Interviewer: What is the starting design, and how does it sit on its target?

Designer: It is a 69-residue minibinder that lays its first helix against an ABC transporter ATPase from Cytophagales. All structures and effects here come from prediction, so real binding may differ.

Interviewer: The target sequence is: MLIPFHQLPATSRVWIYQAERKITSAEKGIISEVLTAFTQGWSVHGQPMETSFEIRHDHFIVLAANDHASGCSIDSSVRAVKEAGAAAGVDFFNRTNIAFQTTGGVTLVPMGDLKKKYAEGIWSGTTPVFDNLVDTKGKLDEAWVAPAGDTWLKRYIPAESVLP

The starting binder is: SPPLSAAEADAYIYLYEQFAQHGEEEEGKQLARRAIQAILAADEEAGDDGELSDEERAELRRYLDYLQQ

Modelled complex:
């Protein structure tokens, strides 16, 4: 059963799928049609769930369910996003891009380029970064974005020079 | 190309955990295992010139053991 996203409790499970690039308005329409149909009928073992989705920052599908985290729910969420992505021509399964929140919106940096892009000033320890591992609505609301220097990215930041 | 460091290990661990959240844990484990093994092998070959601290090396060996279960 699809409900408004804000009505889900903080303990609701979330799944975040990051696009390979910015999603256009036309692509969002296509993705939304597929995900609306999916979330309306989403059930596990014949038990319907309270569900929702949002497309955030023109880069992320956020699926949510007030449900038990099970292998069936993960598999069905993955299938639905694969179908939505195929219909819109957008890949949500690369996973190797790190998403930074910048003044122009979202900047994607391949993980192999993190040192190079740091040296170029594309990101810094104060640049907000998306942690797509948040798995509840409460964590999504509180911790999805944090300064890069406060995350696993801190090892990419050179030690400060010591001045006399 | 420059040798991989503890920072790259952290990136592959993050990648593994994303695979696990999407029901692809074994594929993610394989990628992370191979990357950490390569980092540890390069560090051993570098000897005293290696970039890993003793603490980082021990942490990666423990994580490698976890990934092999």
């Amino acid at each position: 059963m699809l409900i408004p996203f804000h009505q889900l409790p903080a303990t609701s499970r979330v799944w975040i799928y990051q696009a390979e690039r910015k999603i256009t308005s036309a692509e969002k329409g296509i993705i939304s049609e597929v995900l609306t149909a999916f979330t309306q009928g989403w059930s596990v073992h014949g038990q319907p769930m309270e569900t929702s989705f949002e497309i955030r920052h023109d880069h992320f599908i956020v699926l949510a369910a007030n449900d038990h985290a099970s292998g069936c729910s993960i598999d069905s969420s993955v299938r639905a996003v694969k179908e939505a992505g195929a219909a819109a021509g957008v890949d949500f399964f690369n996973r190797t891009n790190i998403a930074f929140q910048t003044t122009g919106g979202v900047t994607l940096v391949p993980m192999g380029d993190l040192k190079k892009k740091y040296a170029e000033g594309i990101w810094s320890g104060t640049t907000p970064v998306f942690d797509n591992l948040v798995d509840t609505k409460g964590k999504l609301d509180e911790a999805w974005v944090a300064p890069a220097g406060d995350t696993w990215l801190k090892r990419y930041i050179p030690a400060e020079s010591v001045l006399p | 190309s420059p040798p991989l460091s503890a920072a790259e290990a952290d990136a592959y661990i993050y990648l593994y955990e994303q695979f696990a959240q999407h029901g692809e844990e074994e594929e993610g484990k394989q990628l992370a295992r191979r990357a950490i093994q390569a980092i540890l092998a390069a560090d051993e070959e570098a000897g005293d010139d290696g970039e890993l601290s003793d603490e980082e090396r021990a942490e990666l060996r423990r994580y490698l053991d976890y990934l092999q279960q």

Which residues meet?

Designer: The binder's Ala11, Tyr14 and Leu15 cover a largely hydrophobic patch formed by the target's Ile98, Met111, Leu133 and Trp152. On one side, the binder's Asp10, with Glu56 and Glu59 from helix 3, forms salt bridges to target Arg155. On the other, its Gln18, Phe19, His22 and Glu24 gather around target Arg95.

Interviewer: What happens in the first trial, with Y12M and Y14H in helix 1?

Designer: Predicted binding is much weaker, with no reliable placement of the binder. Tyr12 normally rests on target Met111, while Tyr14 contacts the target's Ile98, Leu133 and Trp152 and hydrogen-bonds to its Asn132 backbone. A smaller, polar histidine may fill that site poorly, but either swap could be responsible.

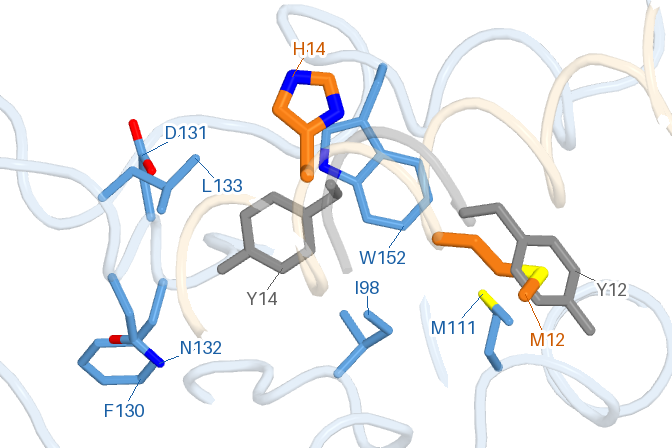
Y14H and Y12M near target Ile98, Met111 and Trp152, with old side chains gray, new ones orange and target residues blue. Throughout, dashed lines are the polar contacts of just the one model drawn; a bond that most other predictions lack is treated as absent in the text.

Interviewer: And Q21Y, farther along that helix?

Designer: It is predicted to diminish binding. Gln21 lies against target Leu133 and hydrogen-bonds to its backbone. Tyrosine bonds instead to the target backbone at Val14, Ile16 and Val134, but the binder's Tyr14 and Gln18 lose their hydrogen bonds, and its Leu15 leaves target Thr96. Accommodating the ring probably shifts the helix.

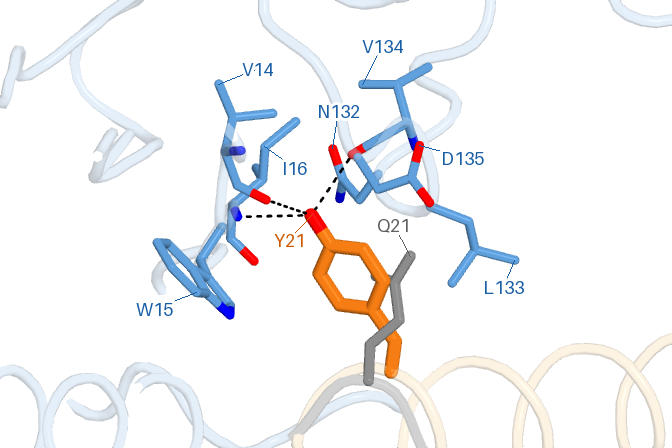
Q21Y with target Val14, Ile16, Leu133 and Val134.

Interviewer: What about F19Y with H22Q?

Designer: Predicted binding is stronger, and both swaps enter the parent sequence. Tyr19 lies against target Arg95 as phenylalanine does. Gln22 keeps histidine's contact with target Tyr17 and hydrogen bond to Arg95, but drops the bond to the target's Ile16 backbone. The contacts don't explain the gain.

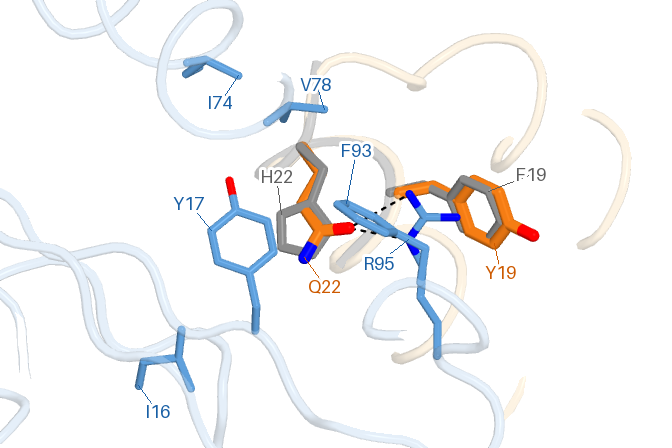
H22Q and F19Y with target Ile16, Tyr17 and Arg95.

Interviewer: How do E17D and Q21M compare with that?

Designer: Predicted binding is weaker. Both positions still touch target Leu133, and Met21 reaches target Asp135, but methionine cannot replace glutamine's backbone hydrogen bond. That may be the cost, though the shorter Asp17 could contribute.

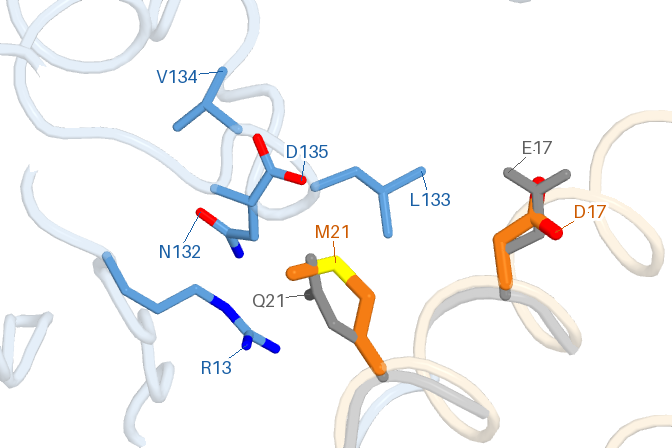
Q21M and E17D with target Leu133 and Asp135.

Interviewer: And D10R with Y12E?

Designer: The pair is predicted to diminish binding sharply, leaving the pose uncertain. Arginine puts a positive charge where Asp10 pairs with target Arg155, and glutamate replaces the ring on target Met111. Either mismatch could matter.

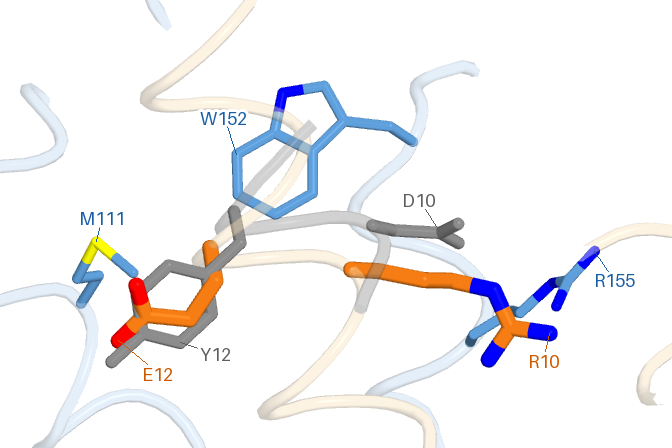
D10R and Y12E laid onto the earlier design's pose, with target Met111, Trp152 and Arg155.

Interviewer: What does A11V do alone?

Designer: It makes predicted binding far weaker, and no dependable pose emerges. Ala11 nestles against the target's Met111, Trp152 and Tyr156. The space seems too tight even for valine's branch.

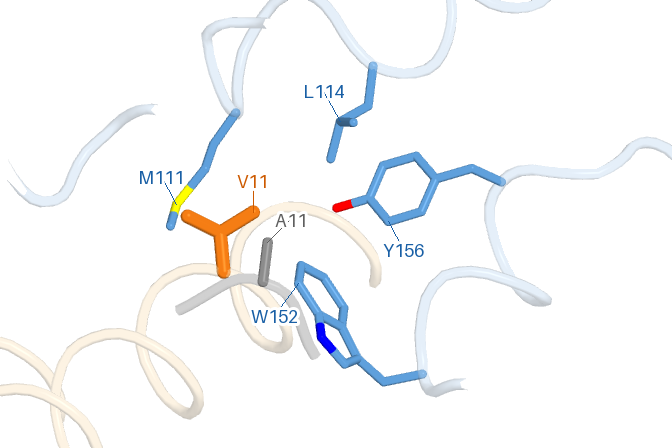
A11V with target Met111, Trp152 and Tyr156.

Interviewer: How about Q21D with E56G, in helix 3?

Designer: Predicted binding is much weaker, without a trustworthy pose. Aspartate lacks the amide suited to bonding with the target's Leu133 backbone. Glycine removes a salt bridge to target Arg155 and may loosen the helix. Their effects can't be separated.

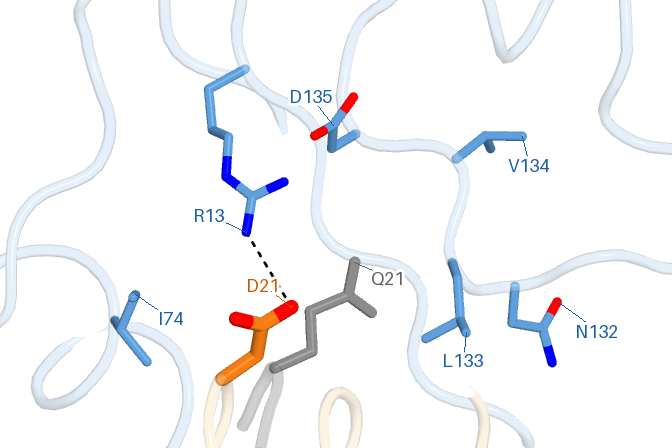
Q21D with target Leu133, Val134 and Asp135.

Interviewer: What about A11R and Q18L?

Designer: They are predicted to diminish binding greatly. Arg11 still touches the target's Met111 and Trp152 but loses Tyr156, and Leu18 gives up glutamine's hydrogen bond to the target's Arg95 backbone. The binder's Tyr14 also leaves target Ile98, and its Glu8 loses a salt bridge to target Lys115. Crowding at position 11 may displace the helix.

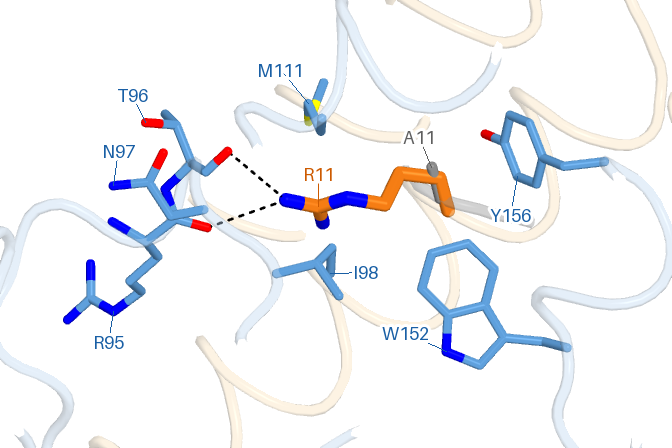
A11R with target Met111, Trp152 and Tyr156.

Interviewer: And Q22I with G23F, where helix 1 gives way to a loop?

Designer: Predicted binding is far weaker, and the binder's placement is doubtful. Isoleucine cannot make Gln22's hydrogen bond to target Arg95. Gly23 only grazes target Ile74, but phenylalanine there could crowd the site or strain the turn.

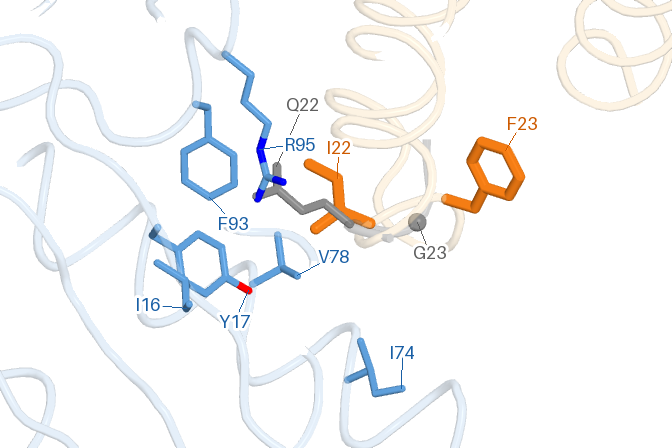
Q22I and G23F with target Tyr17, Ile74 and Arg95.

Interviewer: What comes of Y19M with E59Y, in helix 3?

Designer: Much weaker predicted binding. Met19 stays on target Arg95, but Tyr59 loses glutamate's salt bridge to target Arg155 and finds no lasting replacement. The binder's Tyr12 and Leu15 also let go of the target's Met111 and Thr96, respectively. The missing charge is a plausible cause, though it isn't isolated.

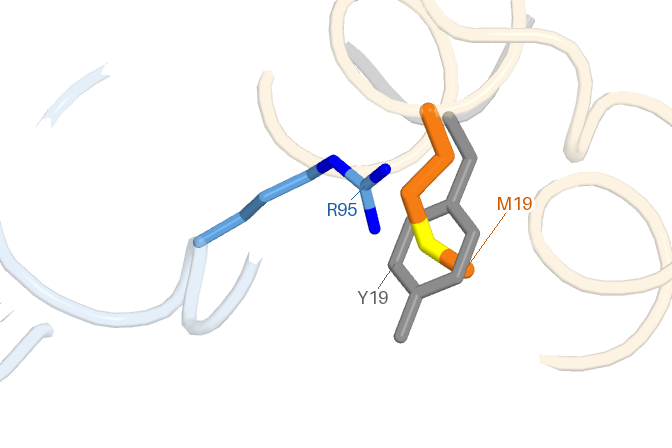
Y19M with target Arg95.

Interviewer: And A11K with Y12W?

Designer: These are predicted to diminish binding severely. Lys11 loses target Tyr156, Trp12 fails to keep tyrosine's hold on target Met111, and the binder's Tyr14 loses its backbone hydrogen bond. Although the swaps come together, this again fits a lack of room at position 11.

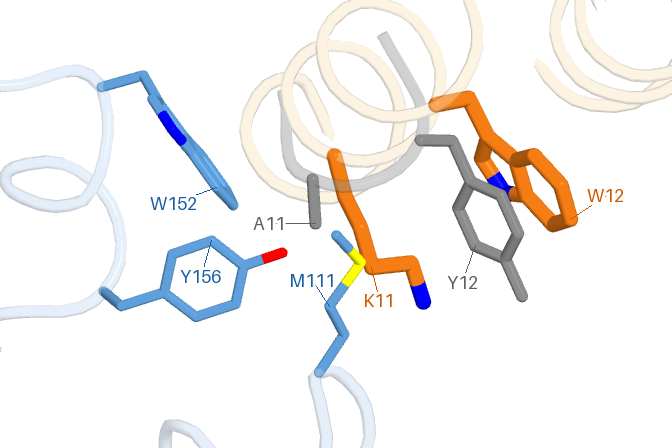
A11K and Y12W with target Met111, Trp152 and Tyr156.

Interviewer: What about A6L, near the beginning of helix 1?

Designer: It is predicted to boost binding and joins the parent sequence. Both alanine and leucine rest on target Arg155. Leucine probably covers more of the arginine's hydrocarbon stem.

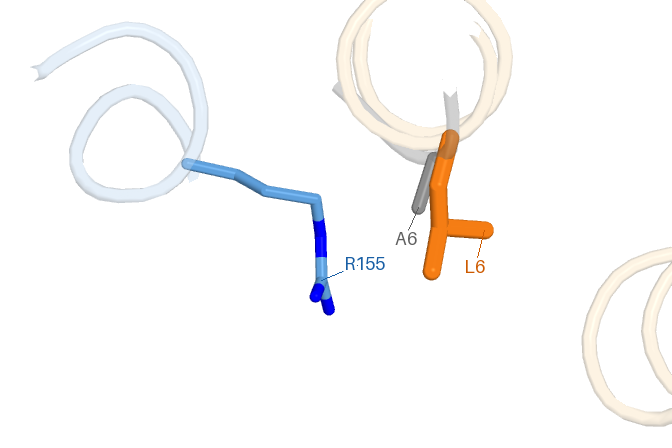
A6L with target Arg155.

Interviewer: And P3Q with L4Y, at the binder's N-terminal end?

Designer: Predicted binding is essentially unchanged, so neither is kept. Tyr4 settles on the target's Lys115 and Tyr156, closer contact than leucine makes, and Gln3 skims target Arg155, Pro158 and Ala159. The added contact brings no evident benefit.

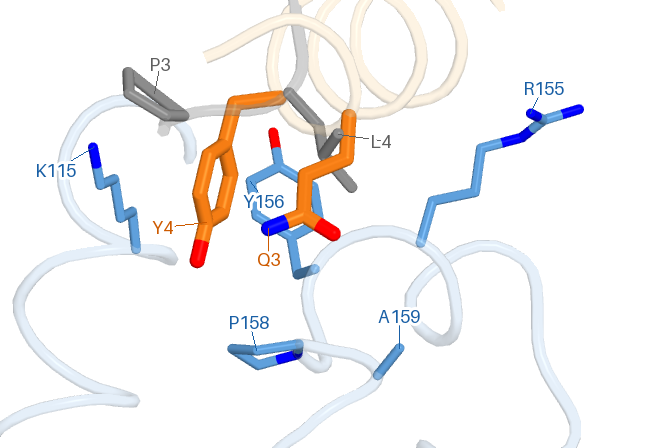
L4Y and P3Q with target Lys115, Arg155 and Tyr156.

Interviewer: What if P3Q comes with D65A, in helix 3?

Designer: Predicted binding stays about level, and the parent sequence stands. Gln3 only brushes target Arg155, and position 65 has no persistent target contact with either side chain.

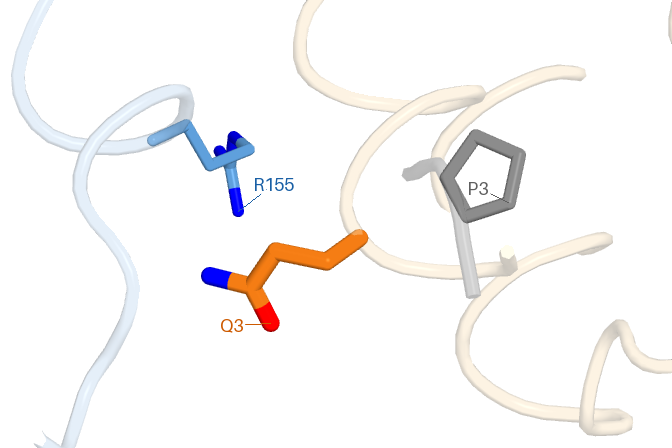
P3Q with target Arg155, the old binder laid onto the new pose.

Interviewer: How do E8Q and E17K fare?

Designer: They are predicted to boost binding, and both are carried forward. Position 8 only grazes target Tyr156 before and after, with Glu8 showing no salt bridge in this parent sequence. Position 17 stays on target Leu133. Making a very acidic binder less negative might help, but the contacts offer no explanation.

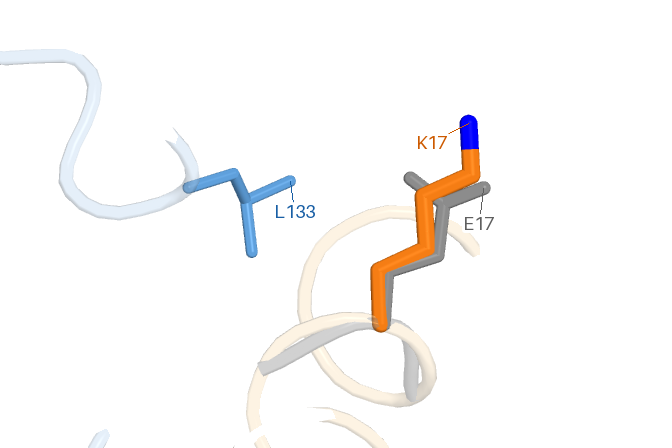
E17K with target Leu133.

Interviewer: And D10Q by itself?

Designer: Predicted binding is far weaker. Glutamine touches the target's Trp152 and Arg155 but loses aspartate's salt bridge to that arginine, and the binder's Leu15 slips off target Thr96. This lone swap suggests that the negative charge matters.

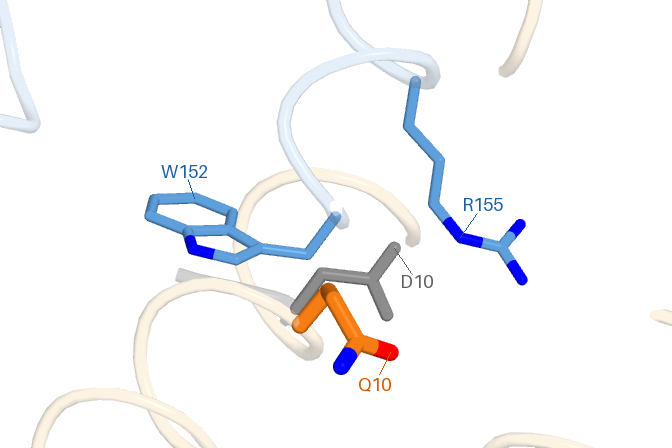
D10Q with target Trp152 and Arg155.

Interviewer: What about L4Y with Y63Q, in helix 3?

Designer: Predicted binding is weaker. Leu4 now rests on the target's Lys115 and Tyr156, whereas Tyr4 keeps only Lys115. Gln63 loses tyrosine's faint contact with target Arg155. L4Y belongs to a neutral pair earlier, so it can't simply take the blame.

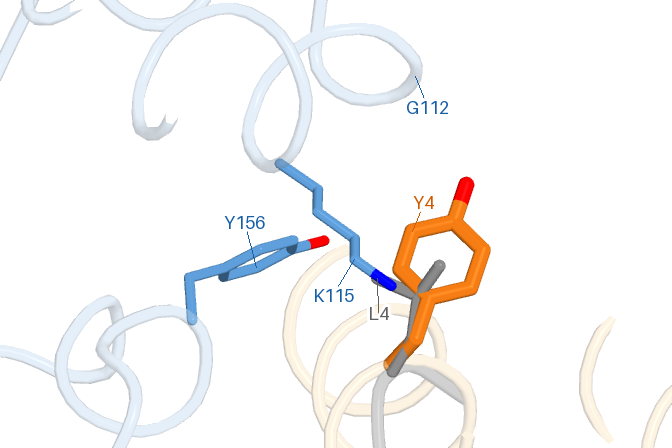
L4Y with target Lys115 and Tyr156.

Interviewer: Which design comes out best overall?

Designer: The one carrying A6L, E8Q, E17K, F19Y and H22Q. Its predicted binding is far stronger than the starting design's, and its interface is modelled with confidence.

Its sequence is: SPPLSLAQADAYIYLYKQYAQQGEEEEGKQLARRAIQAILAADEEAGDDGELSDEERAELRRYLDYLQQ

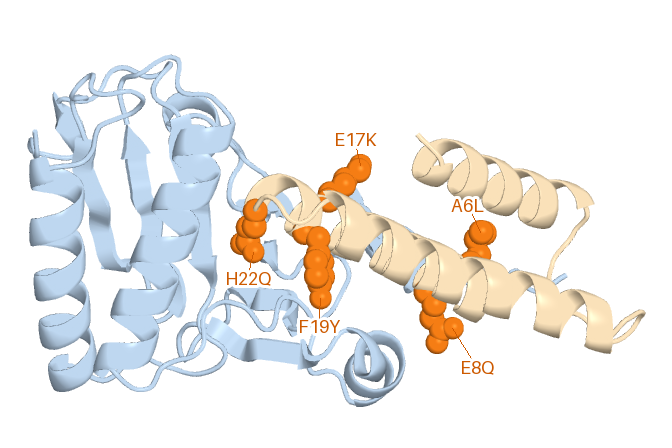
The final complex, with the target pale blue, the binder pale orange and side chains that differ from the start as orange spheres.

Interviewer: So what does this target want from a binder?

Designer: The predictions favor a closely seated helix, with tiny Ala11 against the target's Met111 and Trp152, and the binder's Tyr12, Tyr14 and Leu15 covering the surrounding patch. At target Arg155, they favor an acid at binder position 10 and leucine at 6, probably supported by Glu59. Toward the helix's other end, the best design uses Gln18, Gln21 and Gln22 to hydrogen-bond with the target's Arg95 and Leu133, with Tyr19 against that arginine. Gln8 and Lys17 are favored as a pair, as are Tyr19 and Gln22.

The predictions argue against enlarging position 11, removing the charge at 10 or putting a bulky ring at 21. Here, new contacts seem to be worth little if they unseat the ones along the middle of the helix.